# Engineering an antibody Fv against a DUF4263 domain-containing protein

The starting design is an antibody Fv modelled against a surface of helices and loops on a DUF4263 domain-containing protein from Gammaproteobacteria. All structures and binding effects here are computed, not measured.

Target sequence: MAIDDFKHILMFQSHETENVFHELIEKHPILLDVYGHCESKPKLRYPQGELSPIGKSYLEPDFIVSYSDQSYKLVELERASKNVVTRQGQPRAEVGQAIFQTAEWVHYIREHYGLIRSRYPGIHTKYKTSVIMSRSTQASFRGVTDMNRYKELVIQQFSIDEILTYDDLFDRACTAYTILTGLSPHRI

Starting design: VH: QVQLQESGPGLVKPSETLSLTCTVSGYSISDGSHWGWIRQPPGKGLEWIGSIESDGNTNYNPSLKTRVTISVDTSKNQFSLKLSSVTAADTAVYYCARVVMMDMMMLGLTLILVDIWGQGTMVTVSS VL: QSALTQPPSASGSPGQSVTISCTGTSSDVVYQNLVSWYQQHPGKAPKLMIYEASKRFSGVPDRFSGSKSGNTASLTVSGLQAEDEADYYCSSATSDDNLVFGGGTKLTVL

Backbone model:
Amino acid sequence: MAIDDFKHILMFQSHETENVFHELIEKHPILLDVYGHCESKPKLRYPQGELSPIGKSYLEPDFIVSYSDQSYKLVELERASKNVVTRQGQPRAEVGQAIFQTAEWVHYIREHYGLIRSRYPGIHTKYKTSVIMSRSTQASFRGVTDMNRYKELVIQQFSIDEILTYDDLFDRACTAYTILTGLSPHRI
Amino acid sequence: QVQLQESGPGLVKPSETLSLTCTVSGYSISDGSHWGWIRQPPGKGLEWIGSIESDGNTNYNPSLKTRVTISVDTSKNQFSLKLSSVTAADTAVYYCARVVMMDMMMLGLTLILVDIWGQGTMVTVSS
Amino acid sequence: QSALTQPPSASGSPGQSVTISCTGTSSDVVYQNLVSWYQQHPGKAPKLMIYEASKRFSGVPDRFSGSKSGNTASLTVSGLQAEDEADYYCSSATSDDNLVFGGGTKLTVL
Repeated sequence: MAIDDFKHILMFQSHETENVFHELIEKHPILLDVYGHCESKPKLRYPQGELSPIGKSYLEPDFIVSYSDQSYKLVELERASKNVVTRQGQPRAEVGQAIFQTAEWVHYIREHYGLIRSRYPGIHTKYKTSVIMSRSTQASFRGVTDMNRYKELVIQQFSIDEILTYDDLFDRACTAYTILTGLSPHRI
Repeated sequence: QVQLQESGPGLVKPSETLSLTCTVSGYSISDGSHWGWIRQPPGKGLEWIGSIESDGNTNYNPSLKTRVTISVDTSKNQFSLKLSSVTAADTAVYYCARVVMMDMMMLGLTLILVDIWGQGTMVTVSS
Repeated sequence: QSALTQPPSASGSPGQSVTISCTGTSSDVVYQNLVSWYQQHPGKAPKLMIYEASKRFSGVPDRFSGSKSGNTASLTVSGLQAEDEADYYCSSATSDDNLVFGGGTKLTVL
């Protein structure tokens, strides 16, 4: 059911905005994370009279996933249709923009944990940042010979904890489905 | 809504090059899809010609590979087919297509299908 | 020659069910759950009906169903209607990421 809906979006609607994936995950949070509690579009508000370094009154991750050990994952979704790599082998500007948003969240948590401590106890010490964008194709990666090693370079260079394509997320969801049910998600 | 429309000459002389263009509307060709050509001789079945990714990567039917060139013009939102050294056997309706290609990693296979077809254009090879 | 074998024709009366087969070899392009089915009316482009052997494409009536067993995929049209008279093609992928089509089946509604 949910796996089939995800596959349908990847196959036929990946040119749409990232909202199509956001709505799917809101409906089926298990597609994003099997173990955590997913909160959609939580607001991290600045104190009255204060703005972010770039003029925002609040930050809005696409998701915050909360785990029972008081650890967290903060998630940003971007378009599936955008390439990850330039012709020169560098991450595209959209990758940098997504990572910068996650850096804003980290900076907020460091400065304003007291405002969110009751909602997210422990988030200041136990969090990971994640960006989901693009597809796992040669076009998206400009013929990079090893997509996973390229993602490791991006992680190392930009202080992001995780960068996934929507194909990566789909594969993760399929694996979890098989482990939890013993059934193939691709049964006819 | 994505639409595909073939254009090009309906008559080509033997030994010459068949040249067709597909204009894509409702979708940017550079946004990471696959684009293909399929043909159908009169009264006969469908035959895959090949496909191209937005980065220029191509896959051609091995039986046609030596005569086929598929290319992309992102500035015009078009892709094209050239088939060289044509004979009467190349007379067919030619369709351009959006090709869905998805790696089914858990199965170790690739899913390939066509979800959008052009209307088709008849090309006759005759002297 | 096509690696996917379909019967050249099939027929049925209105309201009946008709099944069209698509058979490959065990090392062939008809592999597990990756067969698609296309419908083509005369003078028209084909359109996708079924993918992954059994999944209906958007807008396809539920009287069209697909299945597979071993090397054989099957398309079943139940409650046959006059507009179902068309050519039907199965397809699958080769190991080098090309499509292959079956030879097609002409479905006649009697």

The prefixes H: and L: mark the antibody's heavy and light chains, and unprefixed residues belong to the target. Numbering is sequential along each chain.

Met11 and Phe12 sit on a target helix, surrounded by CDR-H3 and the light-chain aromatics L:Tyr51 and L:Phe57. Nearby, CDR-L2 forms salt bridges with Asp4 and Lys7. CDR-H1 reaches His15 and Ser81, CDR-H2 meets Ala139, and CDR-H3 and CDR-L1 touch the target's C-terminal tail.

## Round 1: H:Leu111Val

H:Leu111Val underperforms the starting design in silico, so the start remains the running best. The CDR-H3 leucine rests against Met11. Valine is one carbon shorter and may not reach it, although the variant's placement is too uncertain to confirm this.

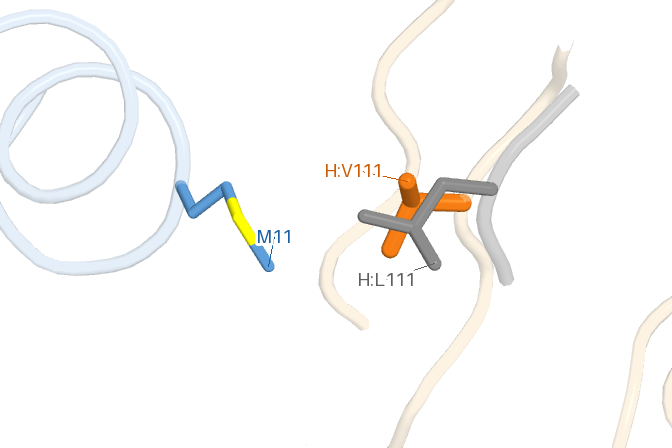
H:Leu111Val beside Met11, with the old side chain in gray, the new one in orange and the target in blue. In every panel, a dashed line is a polar contact in that particular model; the text counts only contacts that most of the models share.

## Round 2: H:Asp115Glu + L:Tyr51Val + L:Glu52Asn

Predicted binding is reduced by H:Asp115Glu + L:Tyr51Val + L:Glu52Asn. Originally, H:Asp115 touches Phe12, L:Tyr51 covers Met11 and Phe12, and L:Glu52 pairs with Lys7. No reliable arrangement emerges for the variant. Losing an aromatic ring and a complementary charge could both contribute.

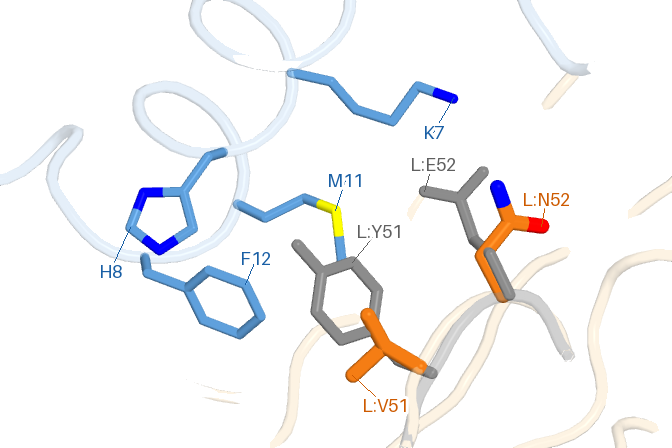
L:Tyr51Val + L:Glu52Asn overlaid on the earlier pose, near Lys7, Met11 and Phe12.

## Round 3: L:Tyr51Trp + L:Phe57Met

L:Tyr51Trp + L:Phe57Met is predicted to be deleterious. Both original rings lie against Phe12, and the new contacts cannot be assigned with confidence. The replacements are still hydrophobic, which suggests that shape also matters here.

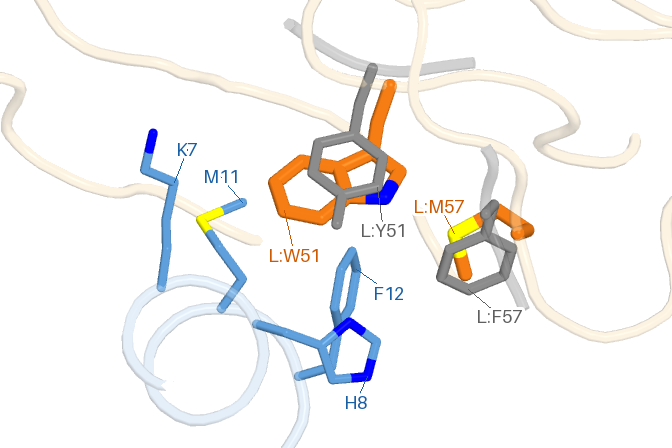
L:Tyr51Trp + L:Phe57Met with Lys7, His8, Met11 and Phe12.

## Round 4: H:Met104Lys + L:Asn33Ile + L:Glu52Asp

With H:Met104Lys + L:Asn33Ile + L:Glu52Asp, predicted affinity is lower. In the running best, H:Met104 contacts Lys7 and His186, L:Asn33 touches Ile188, and L:Glu52 bridges to Lys7. The variant's pose is unresolved, but the new lysine might repel Lys7, and the shorter aspartate might weaken the salt bridge.

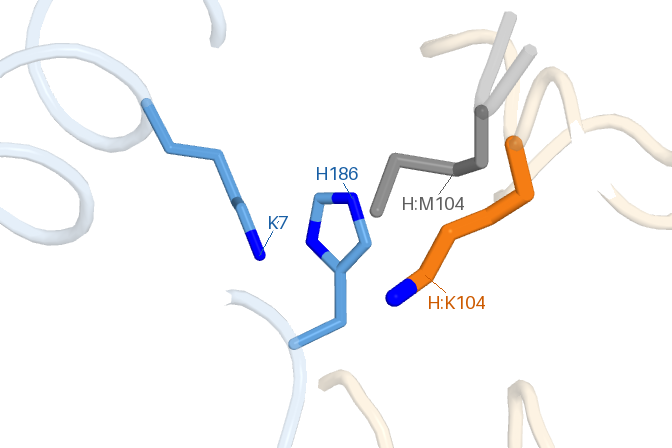
H:Met104Lys superimposed on the earlier pose, with Lys7 and His186.

## Round 5: L:Lys55Leu

L:Lys55Leu is predicted to destabilize the complex. This CDR-L2 lysine forms a salt bridge with Asp4 while lying near the like-charged Lys7. Leucine removes both attraction and repulsion. The model offers no dependable new geometry, but the outcome suggests that the attraction matters more.

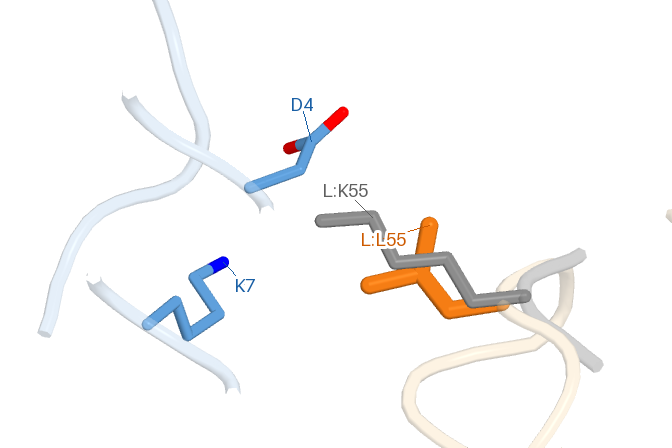
L:Lys55Leu alongside Asp4 and Lys7.

## Round 6: H:Met105Asn + L:Tyr51Val

H:Met105Asn + L:Tyr51Val underperforms in silico. H:Met105 only grazes Asp171, whereas the framework residue L:Tyr51 presses on Met11 and Phe12. Loss of the ring seems the likelier cause, although the mutations are not separated and the variant has no trustworthy pose.

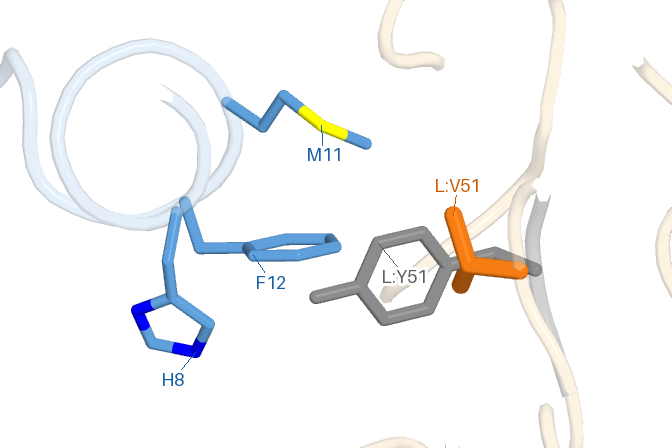
L:Tyr51Val overlaid on the earlier pose, with His8, Met11 and Phe12.

## Round 7: H:Asp31Gly + H:Ser54Asp + H:Arg98Gly

H:Asp31Gly + H:Ser54Asp + H:Arg98Gly lowers predicted affinity. H:Asp31 originally lies against Ser81, H:Ser54 brushes Ala139, and H:Arg98 lightly touches Phe12 and His15. Two new glycines could loosen the heavy-chain loops, but the variant's placement is uncertain and the contacts single out no cause.

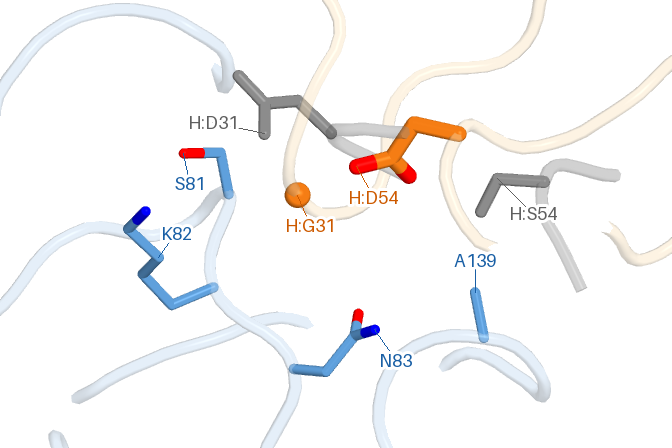
H:Asp31Gly + H:Ser54Asp with Ser81, Lys82, Asn83 and Ala139.

## Round 8: L:Phe57Trp

L:Phe57Trp reduces predicted binding. The CDR-L2 phenylalanine meets Phe12, and the variant cannot be positioned reliably. Tryptophan keeps the aromatic character, so its larger ring system may simply fit this space poorly.

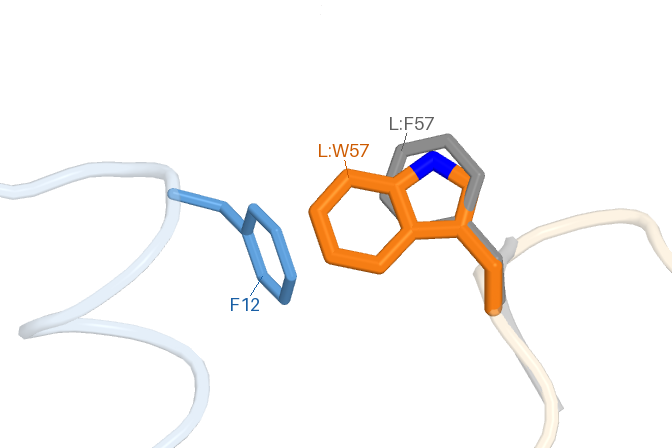
L:Phe57Trp superimposed on the earlier pose, beside Phe12.

## Round 9: L:Tyr51Asn

L:Tyr51Asn is predicted to be deleterious, leaving the starting design as the running best. A small, polar amide probably cannot replace the broad surface that tyrosine presents to Met11 and Phe12. The new contacts are uncertain, but this round isolates the cost of replacing the tyrosine.

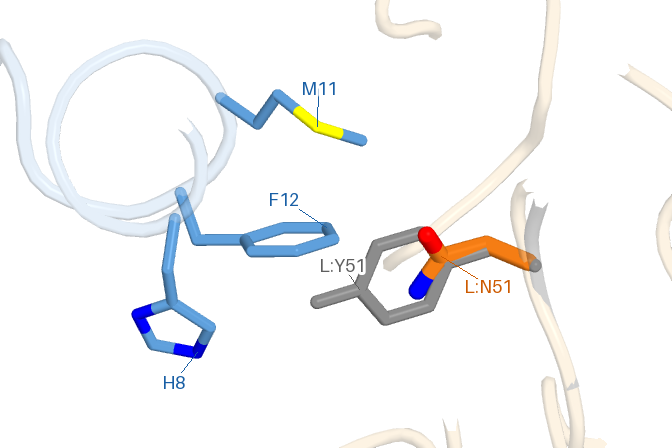
L:Tyr51Asn overlaid on the earlier pose, near His8, Met11 and Phe12.

## Round 10: H:Met102Phe

H:Met102Phe outperforms the starting design in silico and becomes the running best. At this CDR-H3 position, both side chains contact Lys7, Leu10, Met11 and Phe170. Since the partners are unchanged, the gain presumably comes from fit: a rigid ring may fill this largely hydrophobic site better than flexible methionine does.

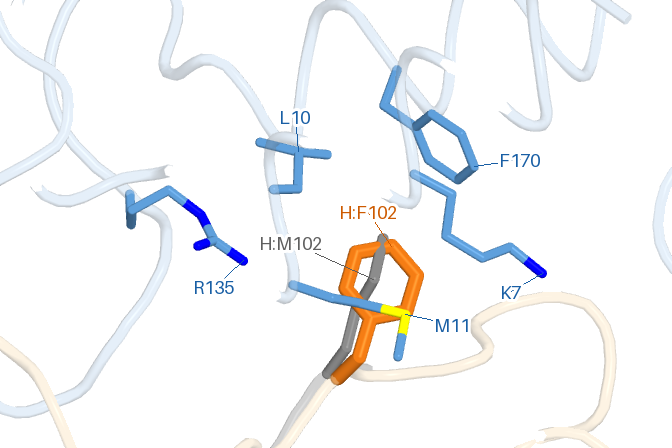
H:Met102Phe among Lys7, Leu10, Met11, Arg135 and Phe170.

## Round 11: H:Gly32Leu + H:Asp55Ser + H:Met105Pro

Predicted binding is improved by H:Gly32Leu + H:Asp55Ser + H:Met105Pro, and all three are carried forward. In CDR-H1, H:Gly32 scarcely reaches Ser81. The leucine makes a backbone-to-backbone hydrogen bond with Ser81 and nestles among Ser81, Lys82, Asn83, Arg135, Ala139 and Ser140. Neighboring H:Asp31 also gains a contact with Lys82.

H:Ser55 keeps the contact with Ala139, while H:Pro105 has no persistent partner. The leucine is thus the likeliest contributor, though it is not tested alone.

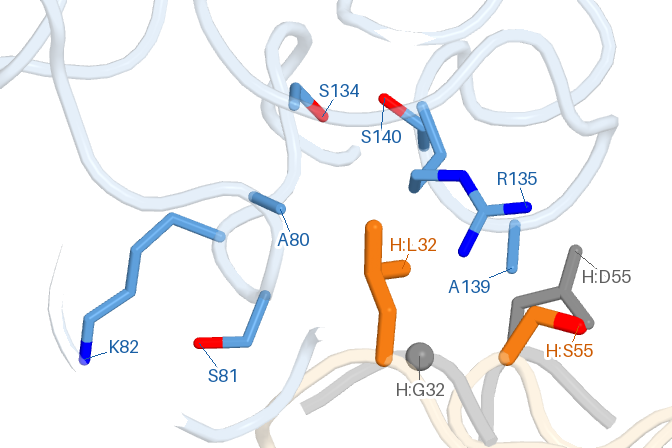
H:Gly32Leu + H:Asp55Ser with Ser81, Lys82, Arg135, Ala139 and Ser140.

## Round 12: H:Leu32Gln + L:Phe57Tyr

H:Leu32Gln + L:Phe57Tyr has lower predicted affinity and is set aside. Glutamine keeps the Ser81 backbone bond and adds hydrogen bonds to Ser134, Thr137 and the Ala80 backbone. However, it gives up packing against Lys82, Asn83 and Ala139, and H:Asp31 loses Lys82. L:Tyr57 still meets Phe12. The new bonds may not repay the lost packing and the cost of desolvating an amide, although the tyrosine could share responsibility.

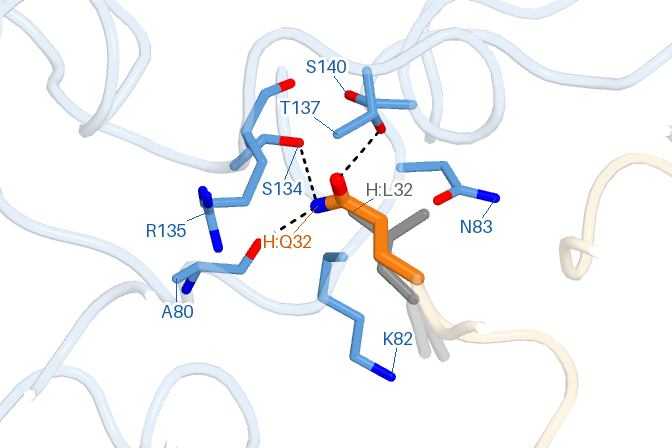
H:Leu32Gln with Ala80, Lys82, Asn83, Ser134 and Thr137.

## Round 13: H:Ser55Asp + H:Gly108Pro

H:Ser55Asp + H:Gly108Pro is predicted to stabilize the complex and gives the new running best. The restored aspartate touches Ala139, as serine does, and neither glycine nor proline at H:108 holds a steady target contact. Elsewhere in CDR-H3, H:Pro105 now settles against Phe170 and Asp171 and makes a backbone hydrogen bond to His186. Because proline restricts the backbone, H:Pro108 may act indirectly by shaping the loop, but its effect is not isolated.

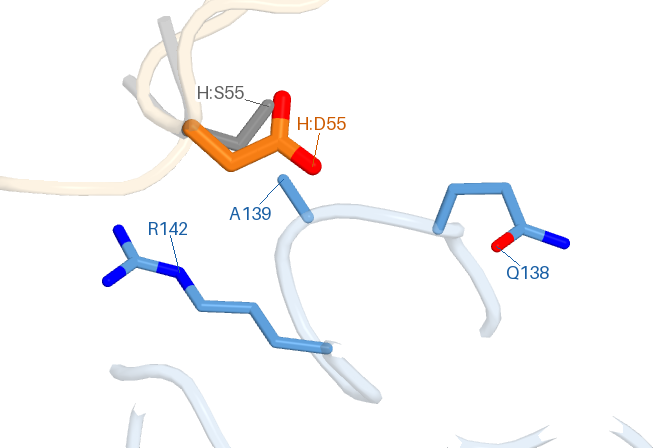
H:Ser55Asp near Gln138, Ala139 and Arg142.

## Round 14: H:Asp55Ser + H:Met104Glu

H:Asp55Ser + H:Met104Glu underperforms the running best in silico and is dropped. H:Ser55 retains the Ala139 contact. Glutamate trades methionine's packing against His186 for a hydrogen bond to it and a salt bridge with Lys7. Meanwhile, H:Pro105 loses its bond to His186, and H:Leu107 loses His186 and Ile188. A looser hold on the target's tail may outweigh the new charge pair, though the serine could also contribute.

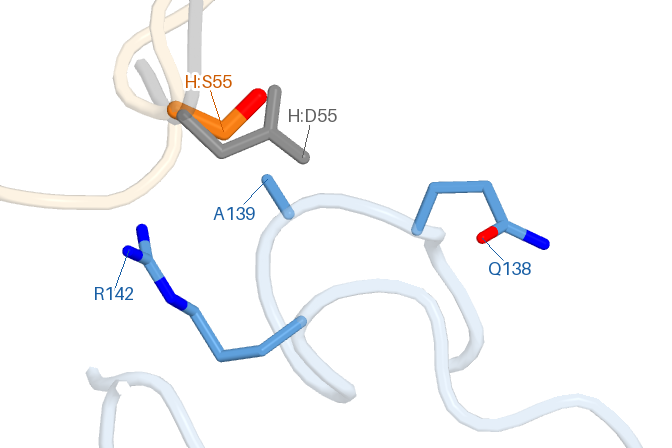
H:Asp55Ser near Gln138, Ala139 and Arg142.

## Round 15: H:Leu32Asp

With H:Leu32Asp, predicted affinity is far lower, so the leucine stays. Aspartate keeps the Ser81 backbone bond and the Ala139 contact, and it touches and hydrogen-bonds to Thr137. Packing against Ser81, Lys82, Asn83, Arg135 and Ser140 disappears, as does the contact between H:Asp31 and Lys82. This single mutation suggests that the site suits nonpolar bulk despite its polar lining, and that partly burying a charge there is costly.

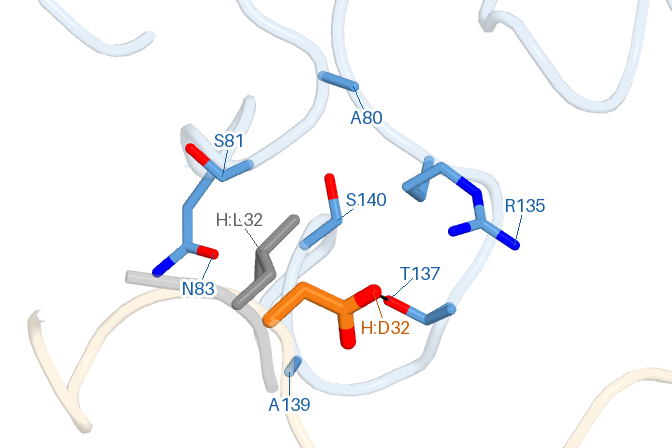
H:Leu32Asp with Ser81, Asn83, Arg135, Thr137 and Ala139.

## Round 16: H:Leu111Gly + L:Tyr51Phe

H:Leu111Gly + L:Tyr51Phe is predicted to be strongly deleterious and is not kept. Both original residues contact Met11, and the tyrosine also covers Phe12. The variant has no reliable placement. Removing the whole leucine side chain may be the larger loss, consistent with round 1, but the missing tyrosine hydroxyl could matter too.

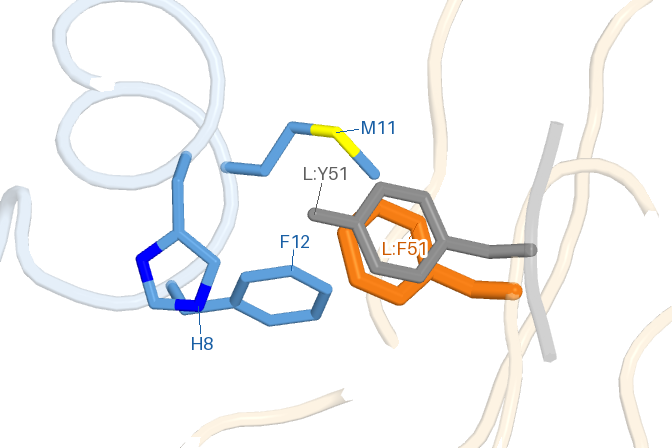
L:Tyr51Phe beside His8, Met11 and Phe12.

## The resulting design

The overall best is the round 13 design, which differs from the start by H:Gly32Leu + H:Met102Phe + H:Met105Pro + H:Gly108Pro. It far outperforms the start in silico, and its interface is modelled with moderate confidence.

Final design: VH: QVQLQESGPGLVKPSETLSLTCTVSGYSISDLSHWGWIRQPPGKGLEWIGSIESDGNTNYNPSLKTRVTISVDTSKNQFSLKLSSVTAADTAVYYCARVVMFDMPMLPLTLILVDIWGQGTMVTVSS VL: QSALTQPPSASGSPGQSVTISCTGTSSDVVYQNLVSWYQQHPGKAPKLMIYEASKRFSGVPDRFSGSKSGNTASLTVSGLQAEDEADYYCSSATSDDNLVFGGGTKLTVL

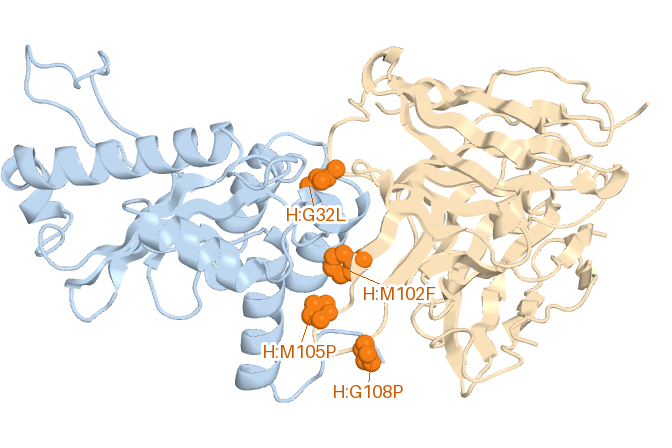
The whole final complex, with the target in pale blue, the binder in pale orange and the side chains that differ from the start as orange spheres.

## What this target wants from a binder

The predictions favor a closely fitted hydrophobic surface around Met11 and Phe12: phenylalanine at H:102, leucine at H:111, tyrosine at L:51 and phenylalanine at L:57. Single mutations support each choice. Beside this patch, they favor a positive L:Lys55 opposite Asp4 and, on weaker evidence from combined mutations, a negative L:Glu52 opposite Lys7.

A second site, between the Ser81 loop and Ala139, favors a nonpolar side chain such as leucine at H:32. Prolines at H:105 and H:108 accompany predicted gains, possibly by holding CDR-H3 against Phe170 and the target's tail, though neither is tested alone.

The predictions argue against shrinking H:Leu111 or L:Tyr51, enlarging L:Phe57, or placing a negative charge at H:32. They also caution against trading packing for polar contacts, since the variants that make this exchange at H:32 or H:104 all have lower predicted affinity.